The target is an S100 protein with the sequence: MTQLQMSMCLMLDTFEKYAKTDGDPNSLSKSEVKTLLEKEMPEMISGAKDKKAVDDLVKALDFDGDGVVDFEEFMAVVAALTCCFRGVATKSKK

The starting binder is a 92-residue minibinder: SNLTKADKIKIRAIQLRAAAIIAAVLVYDNLGSMPPTEDIEEVKGDLKEQAKVDLKQVLADKAFLQKRSGPKVDPLLDILDDIERNLNKIIN

Structure prediction before any mutation:
Amino acid sequence: MTQLQMSMCLMLDTFEKYAKTDGDPNSLSKSEVKTLLEKEMPEMISGAKDKKAVDDLVKALDFDGDGVVDFEEFMAVVAALTCCFRGVATKSKK
Amino acid sequence: SNLTKADKIKIRAIQLRAAAIIAAVLVYDNLGSMPPTEDIEEVKGDLKEQAKVDLKQVLADKAFLQKRSGPKVDPLLDILDDIERNLNKIIN
């Protein structure tokens, strides 16, 4: 298994880990998205200031208005975060 | 609603773009809580420059939506208002 294939499996496993909490394995509720970000990205979601932005993020991704985020929508967030994180990771390798 | 098929495709793109910009705002806010090193300040500067580009795009997305109606339009306009406010805080 290549590094890319392994990374893809880890992203799927992460999504499923939090989606299974409320019974629908194919989507994340608003609270599950918040929990995922708090546990997996703690440096980015610290403090009450970010709560409104997380609410807006879930609302922007909730195309059907049912309060859930599917895997495709989750991956859009991962892509955006990865681009931001790349800048930090590259510079801190000194 | 007055949405064409092309309008619905663009609204999906606006929703995804909005999510990406919110993620960048969250990263910038988190970096602001860290001790200022040269590397952190450089990344914050890059994100600030991106925020200027994102603001122009958000204003264009709002203009597109303001000419339309539908159940997704007003909620998305509200989100873009919050994003605009946050981007201005980063830029200024």

The site is largely helical. Its hydrophobic residues include Met44, Leu57, Leu61, Phe63, Leu81 and Cys84, and its charged ones include Asp50, Lys52, Asp56 and Lys91. Binder helix 1 covers most of the hydrophobic surface, with further contacts from helices 2 and 3. All structures and binding effects here are computed, not measured. Each mutant is compared with the baseline, the best design so far.

P75M replaces a proline in binder helix 3 that has no steady contact with the target. Predicted binding improves, and the mutant becomes the baseline. Met75 rests against target Lys59, although binder Glu42 loses its salt bridge to target Lys91. The gain may reflect the new contact, the removal of a proline from a helix, or both.

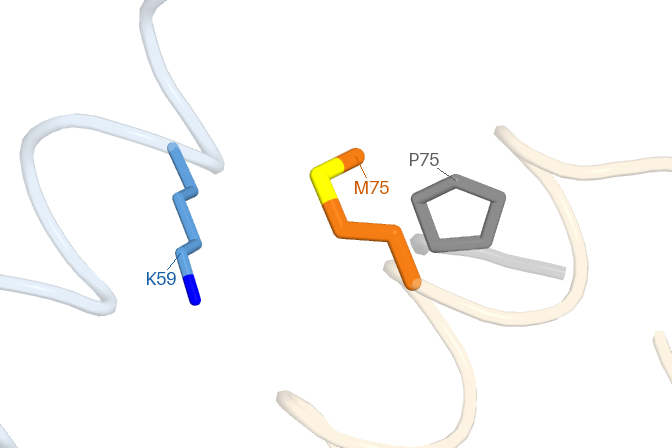
P75M beside target Lys59, with the old side chain gray, the new one orange and target residues blue. These views use one predicted model apiece and draw its polar contacts as dashes; only those that persist from model to model count as bonds in the text.

D82E lengthens a binder aspartate that forms a salt bridge with target Lys52 and lies near the like-charged target Asp56. Computed binding goes down. Glu82 still touches the lysine but no longer forms the bridge, which suggests that the extra methylene misplaces the charge. Asp82 stays.

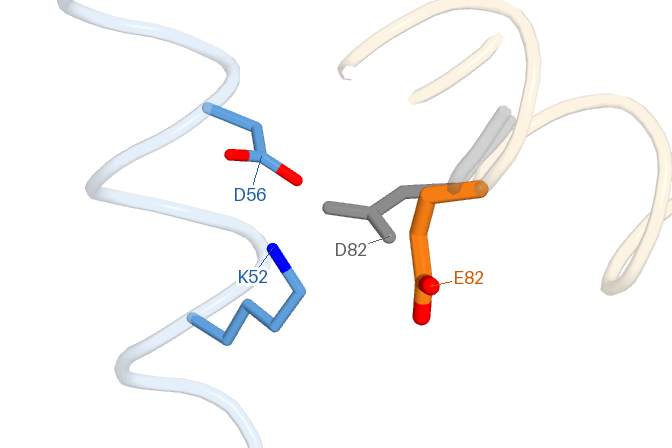
D82E with target Lys52 and Asp56.

L26A shortens a helix 1 leucine that contacts target Met44, Asp50 and Ala53. Compared with the baseline, it produces far looser predicted binding and is dropped. The mutant cannot be placed reliably on the target. Alanine is probably too small to fill the space that leucine occupies.

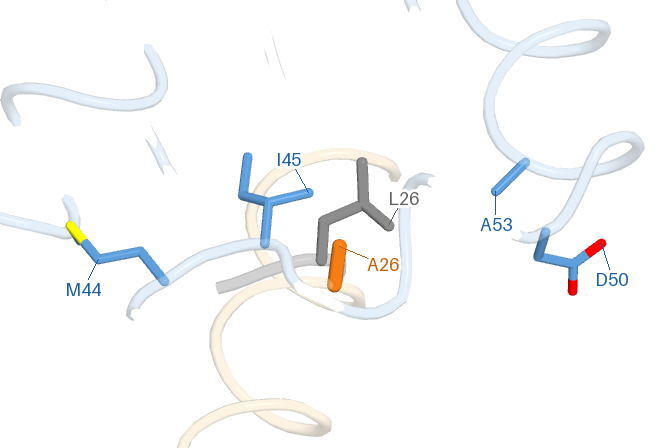
L26A with target Met44, Ile45, Asp50 and Ala53.

A23G+A24K+V27G alters helix 1, where binder Ala23 meets target Leu81, Ala24 grazes target Cys84 and Val27 lies against target Phe85. The combination is expected to weaken binding greatly and is rejected. No dependable bound arrangement emerges. Glycine removes packing surface and destabilizes helices, while lysine brings charge near a nonpolar patch, but these possible causes cannot be separated.

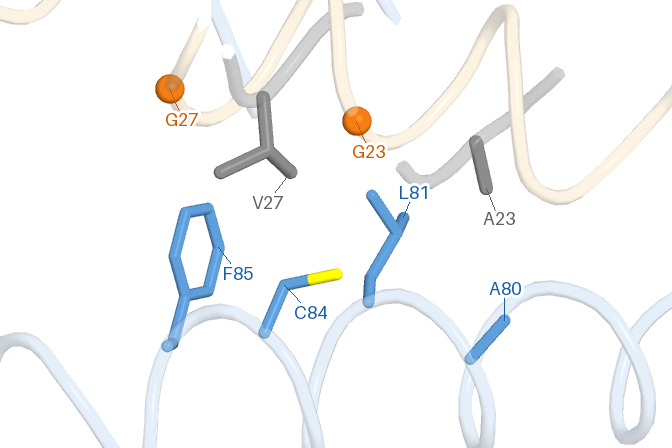
V27G and A23G laid onto the baseline's pose, with target Ala80, Leu81, Cys84 and Phe85.

N30M replaces a polar helix 1 residue that touches target Glu43 and Met44. Predicted affinity stands above that of the baseline, so the mutation is carried forward. Met30 keeps both neighbors and reaches target Phe85, and a flexible nonpolar chain plausibly suits this surface better than an amide. Elsewhere, binder Arg12 gains a salt bridge to target Asp64, and binder Asp29 and Asn86 gain hydrogen bonds.

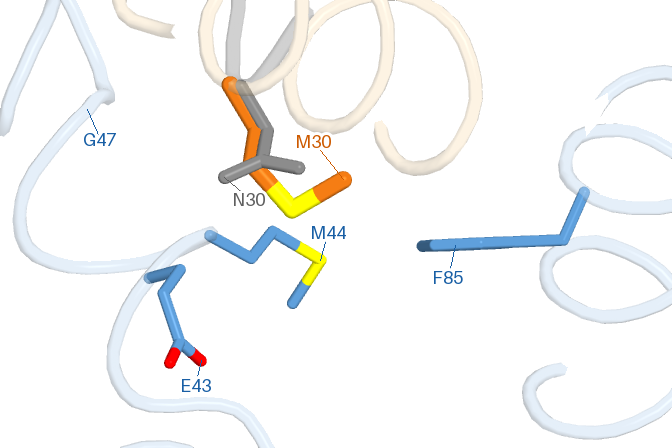
N30M with target Glu43, Met44, Gly47 and Phe85.

A19V enlarges a helix 1 alanine that sits against target Leu61. The computed verdict is inconsequential, and the baseline is unchanged. Val19 touches target Leu57, Ala60, Leu61, Phe63 and Val77. There appears to be room for it, but wider contact alone brings no clear benefit.

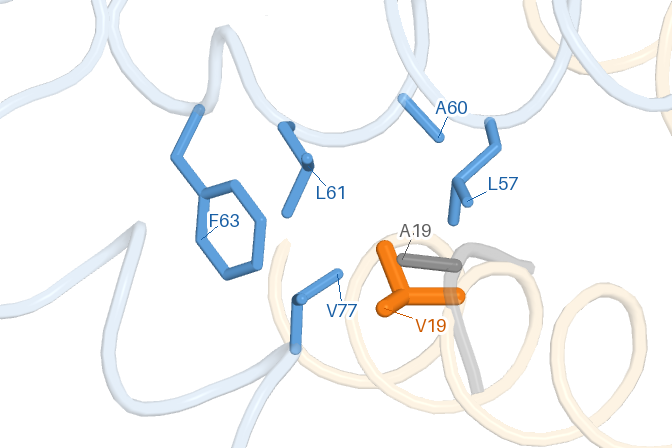
A19V with target Leu57, Ala60, Leu61, Phe63 and Val77.

D39E+I79H+D82R changes binder Asp39, which touches target Lys91, Ile79, which touches target Asp56 and Lys59, and Asp82, the partner of target Lys52. Predicted binding suffers badly, and none of the mutations is kept. Glu39 makes no steady contact, His79 meets target Asp56 and Ala60, and Arg82 pairs with target Asp56 instead of Lys52. Placing a positive charge beside that lysine may be costly, though the other mutations could share the blame.

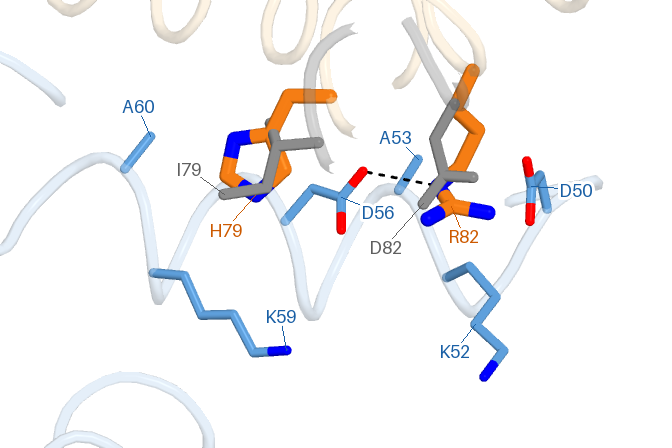
D82R and I79H with target Asp50, Lys52, Asp56, Lys59 and Ala60.

A19V+L47F+K89R changes binder Ala19, next to target Leu61, Leu47, next to target Cys84, and Lys89, which has no steady partner. Modelled binding goes up, and all three mutations enter the baseline. Val19 contacts target Leu57, Ala60, Leu61 and Val77, Phe47 stays on target Cys84, and Arg89 reaches target Lys49. Binder Asp46 also gains a salt bridge to target Lys91. Since A19V alone is neutral, the gain presumably needs one or both of its companions.

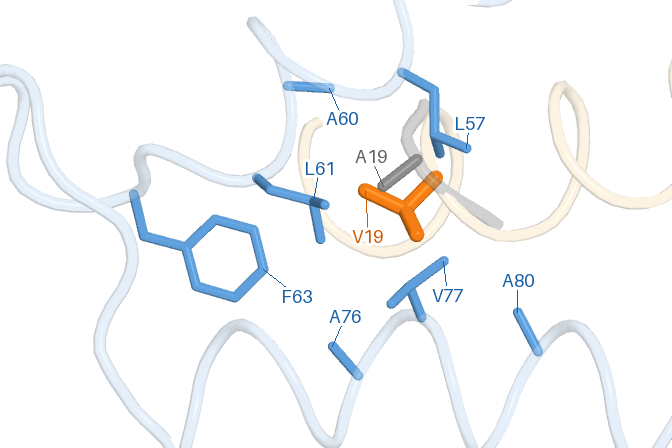
A19V within the triple mutant, with target Leu57, Ala60, Leu61, Val77 and their neighbors.

L31F puts an aromatic ring in place of a helix 1 leucine that touches target Val88. It produces roughly equivalent predicted binding, so Leu31 remains. Phe31 meets the same valine, and its extra bulk apparently finds nothing more to cover.

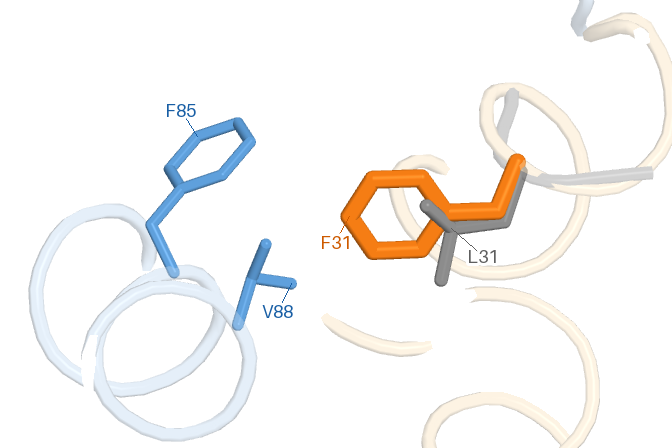
L31F with target Phe85 and Val88.

L16V trims a helix 1 leucine that lies against target Phe63. It is expected to leave binding about as it is, and is not adopted. Val16 still reaches the ring, as binder Val19 now does too, so a smaller hydrophobic residue seems sufficient.

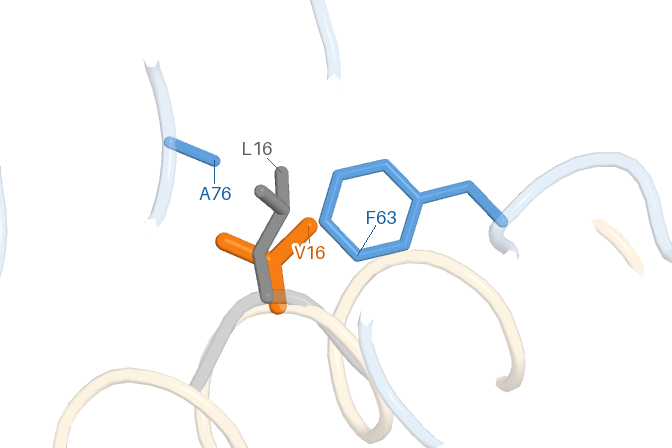
L16V with target Phe63 and Ala76.

F47G removes a helix 2 side chain that contacts target Cys84. Computed affinity stands about level with that of the baseline, which retains Phe47. Gly47 has no steady target contact, implying that the ring contributes little at the interface.

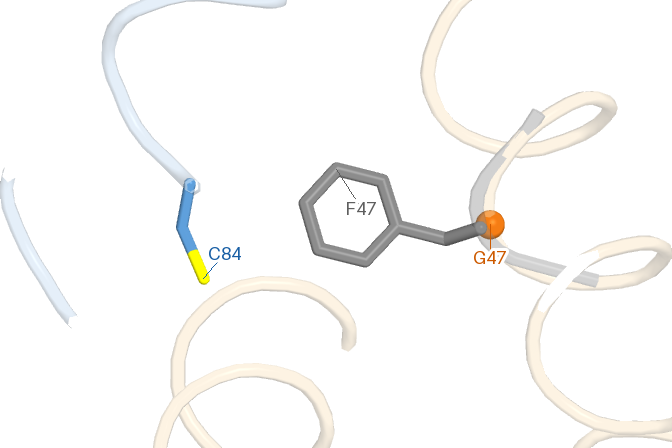
F47G with target Cys84.

Q15H replaces a helix 1 glutamine that hydrogen-bonds to the backbone of target Ala60 and Asp62 and touches target Phe63. The prediction is detrimental, and Gln15 stays. His15 keeps the Ala60 bond and the Phe63 contact but loses the Asp62 bond, and the salt bridge from binder Arg12 to target Asp64 also disappears. The rigid ring probably cannot reproduce the amide's bonding geometry.

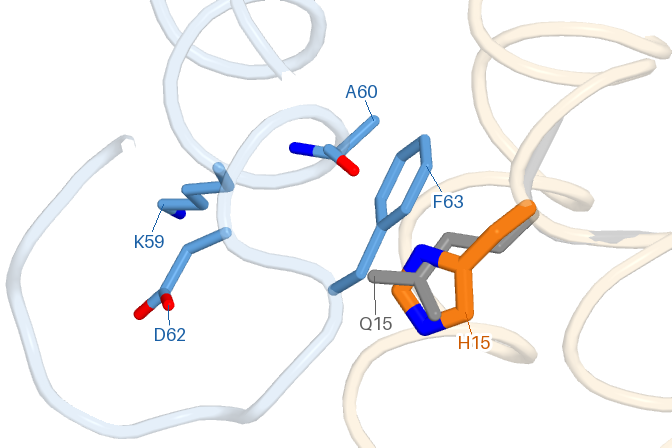
Q15H with target Lys59, Ala60, Asp62 and Phe63.

D29E extends a helix 1 aspartate that touches target Lys49 and hydrogen-bonds to its backbone. Predicted binding suffers, so Asp29 is retained. Glu29 makes the same contacts, which leaves the decline unexplained.

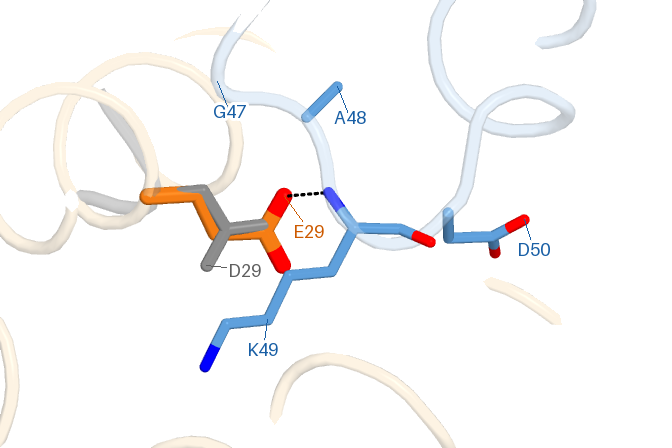
D29E with target Gly47, Ala48, Lys49 and Asp50.

A23S+I79M+D82L changes binder Ala23, set against target Ala80 and Leu81, Ile79, against target Asp56, Lys59 and Ala60, and Asp82, paired with target Lys52. Computed binding goes down sharply, and the mutant is discarded. Ser23 only brushes the target, Met79 loses the Lys59 contact, and Leu82 cannot form a salt bridge. The lost charge pair and a hydroxyl in nonpolar surroundings are both plausible causes, though neither is isolated.

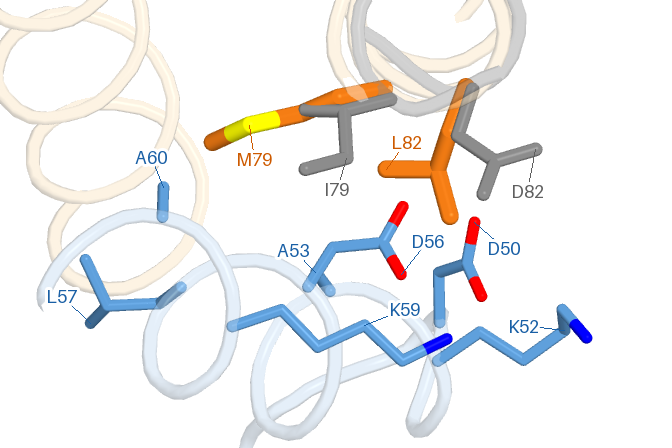
D82L and I79M with target Asp50, Lys52, Ala53, Asp56, Lys59 and Ala60.

K72H replaces a helix 3 lysine that hydrogen-bonds to the backbone of target Phe63. Predicted binding is much the same as for the baseline, and Lys72 stays. His72 loses the bond and merely skims target Asp62 and Phe63, so the bond appears dispensable.

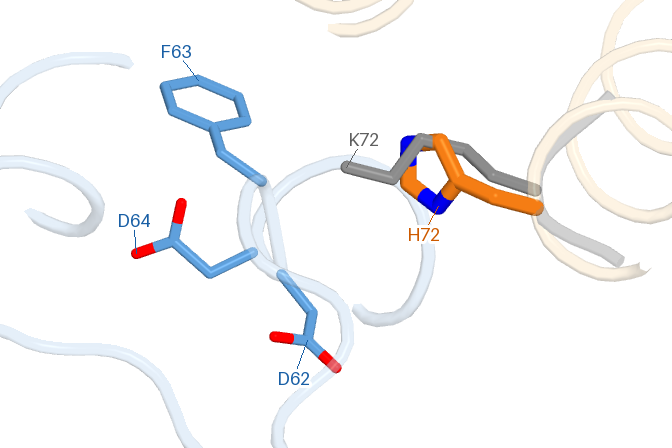
K72H with target Asp62, Phe63 and Asp64.

A24S adds a hydroxyl to a helix 1 alanine in glancing contact with target Cys84. It is expected to leave binding essentially unchanged and is not carried forward. Ser24 touches the cysteine just as lightly, which probably explains the tolerance.

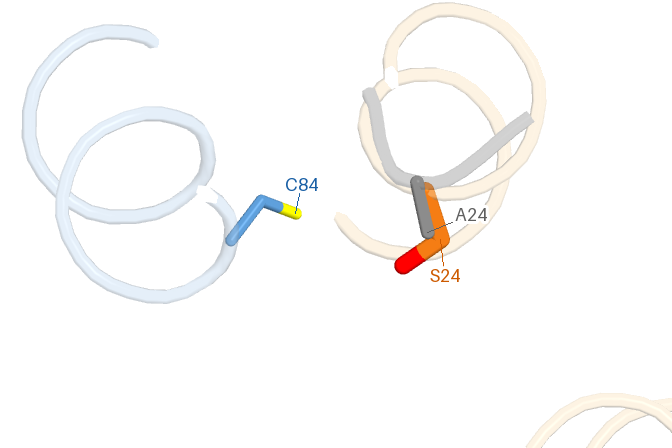
A24S with target Cys84.

The best design is A19V+N30M+L47F+P75M+K89R, which has a confidently modelled interface and is predicted to bind far better than the start. Its sequence is: SNLTKADKIKIRAIQLRAVAIIAAVLVYDMLGSMPPTEDIEEVKGDFKEQAKVDLKQVLADKAFLQKRSGPKVDMLLDILDDIERNLNRIIN

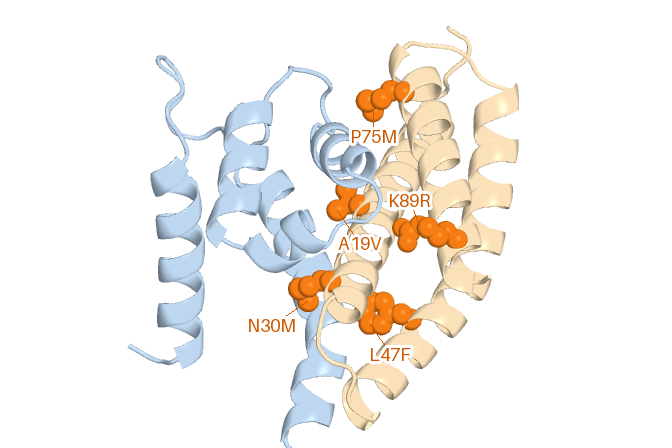
The final complex, with the target pale blue, the binder pale orange and side chains that differ from the start as orange spheres.

For this target, the predictions favor a binder whose first helix presents a nonpolar face, with leucine at position 26 against target Met44 and methionine at 30 reaching target Phe85. Binder Ala23, Val27 and Ile79 are worth preserving, although the evidence comes only from combined mutations. Among polar residues, exact shape seems to matter: the favored choices are glutamine at 15 for the backbone of target Ala60 and Asp62, aspartate at 29 beside target Lys49, and aspartate at 82 for target Lys52. Methionine is preferred to proline at 75, and binder Val19, Phe47 and Arg89 help as a set. Binder positions 16, 24, 31, 47 and 72 tolerate the single substitutions tried. The changes to avoid are stripping nonpolar side chains from positions 23, 26 and 27, putting histidine at 15, lengthening the aspartate at 29 or 82, and giving up the salt bridge to target Lys52.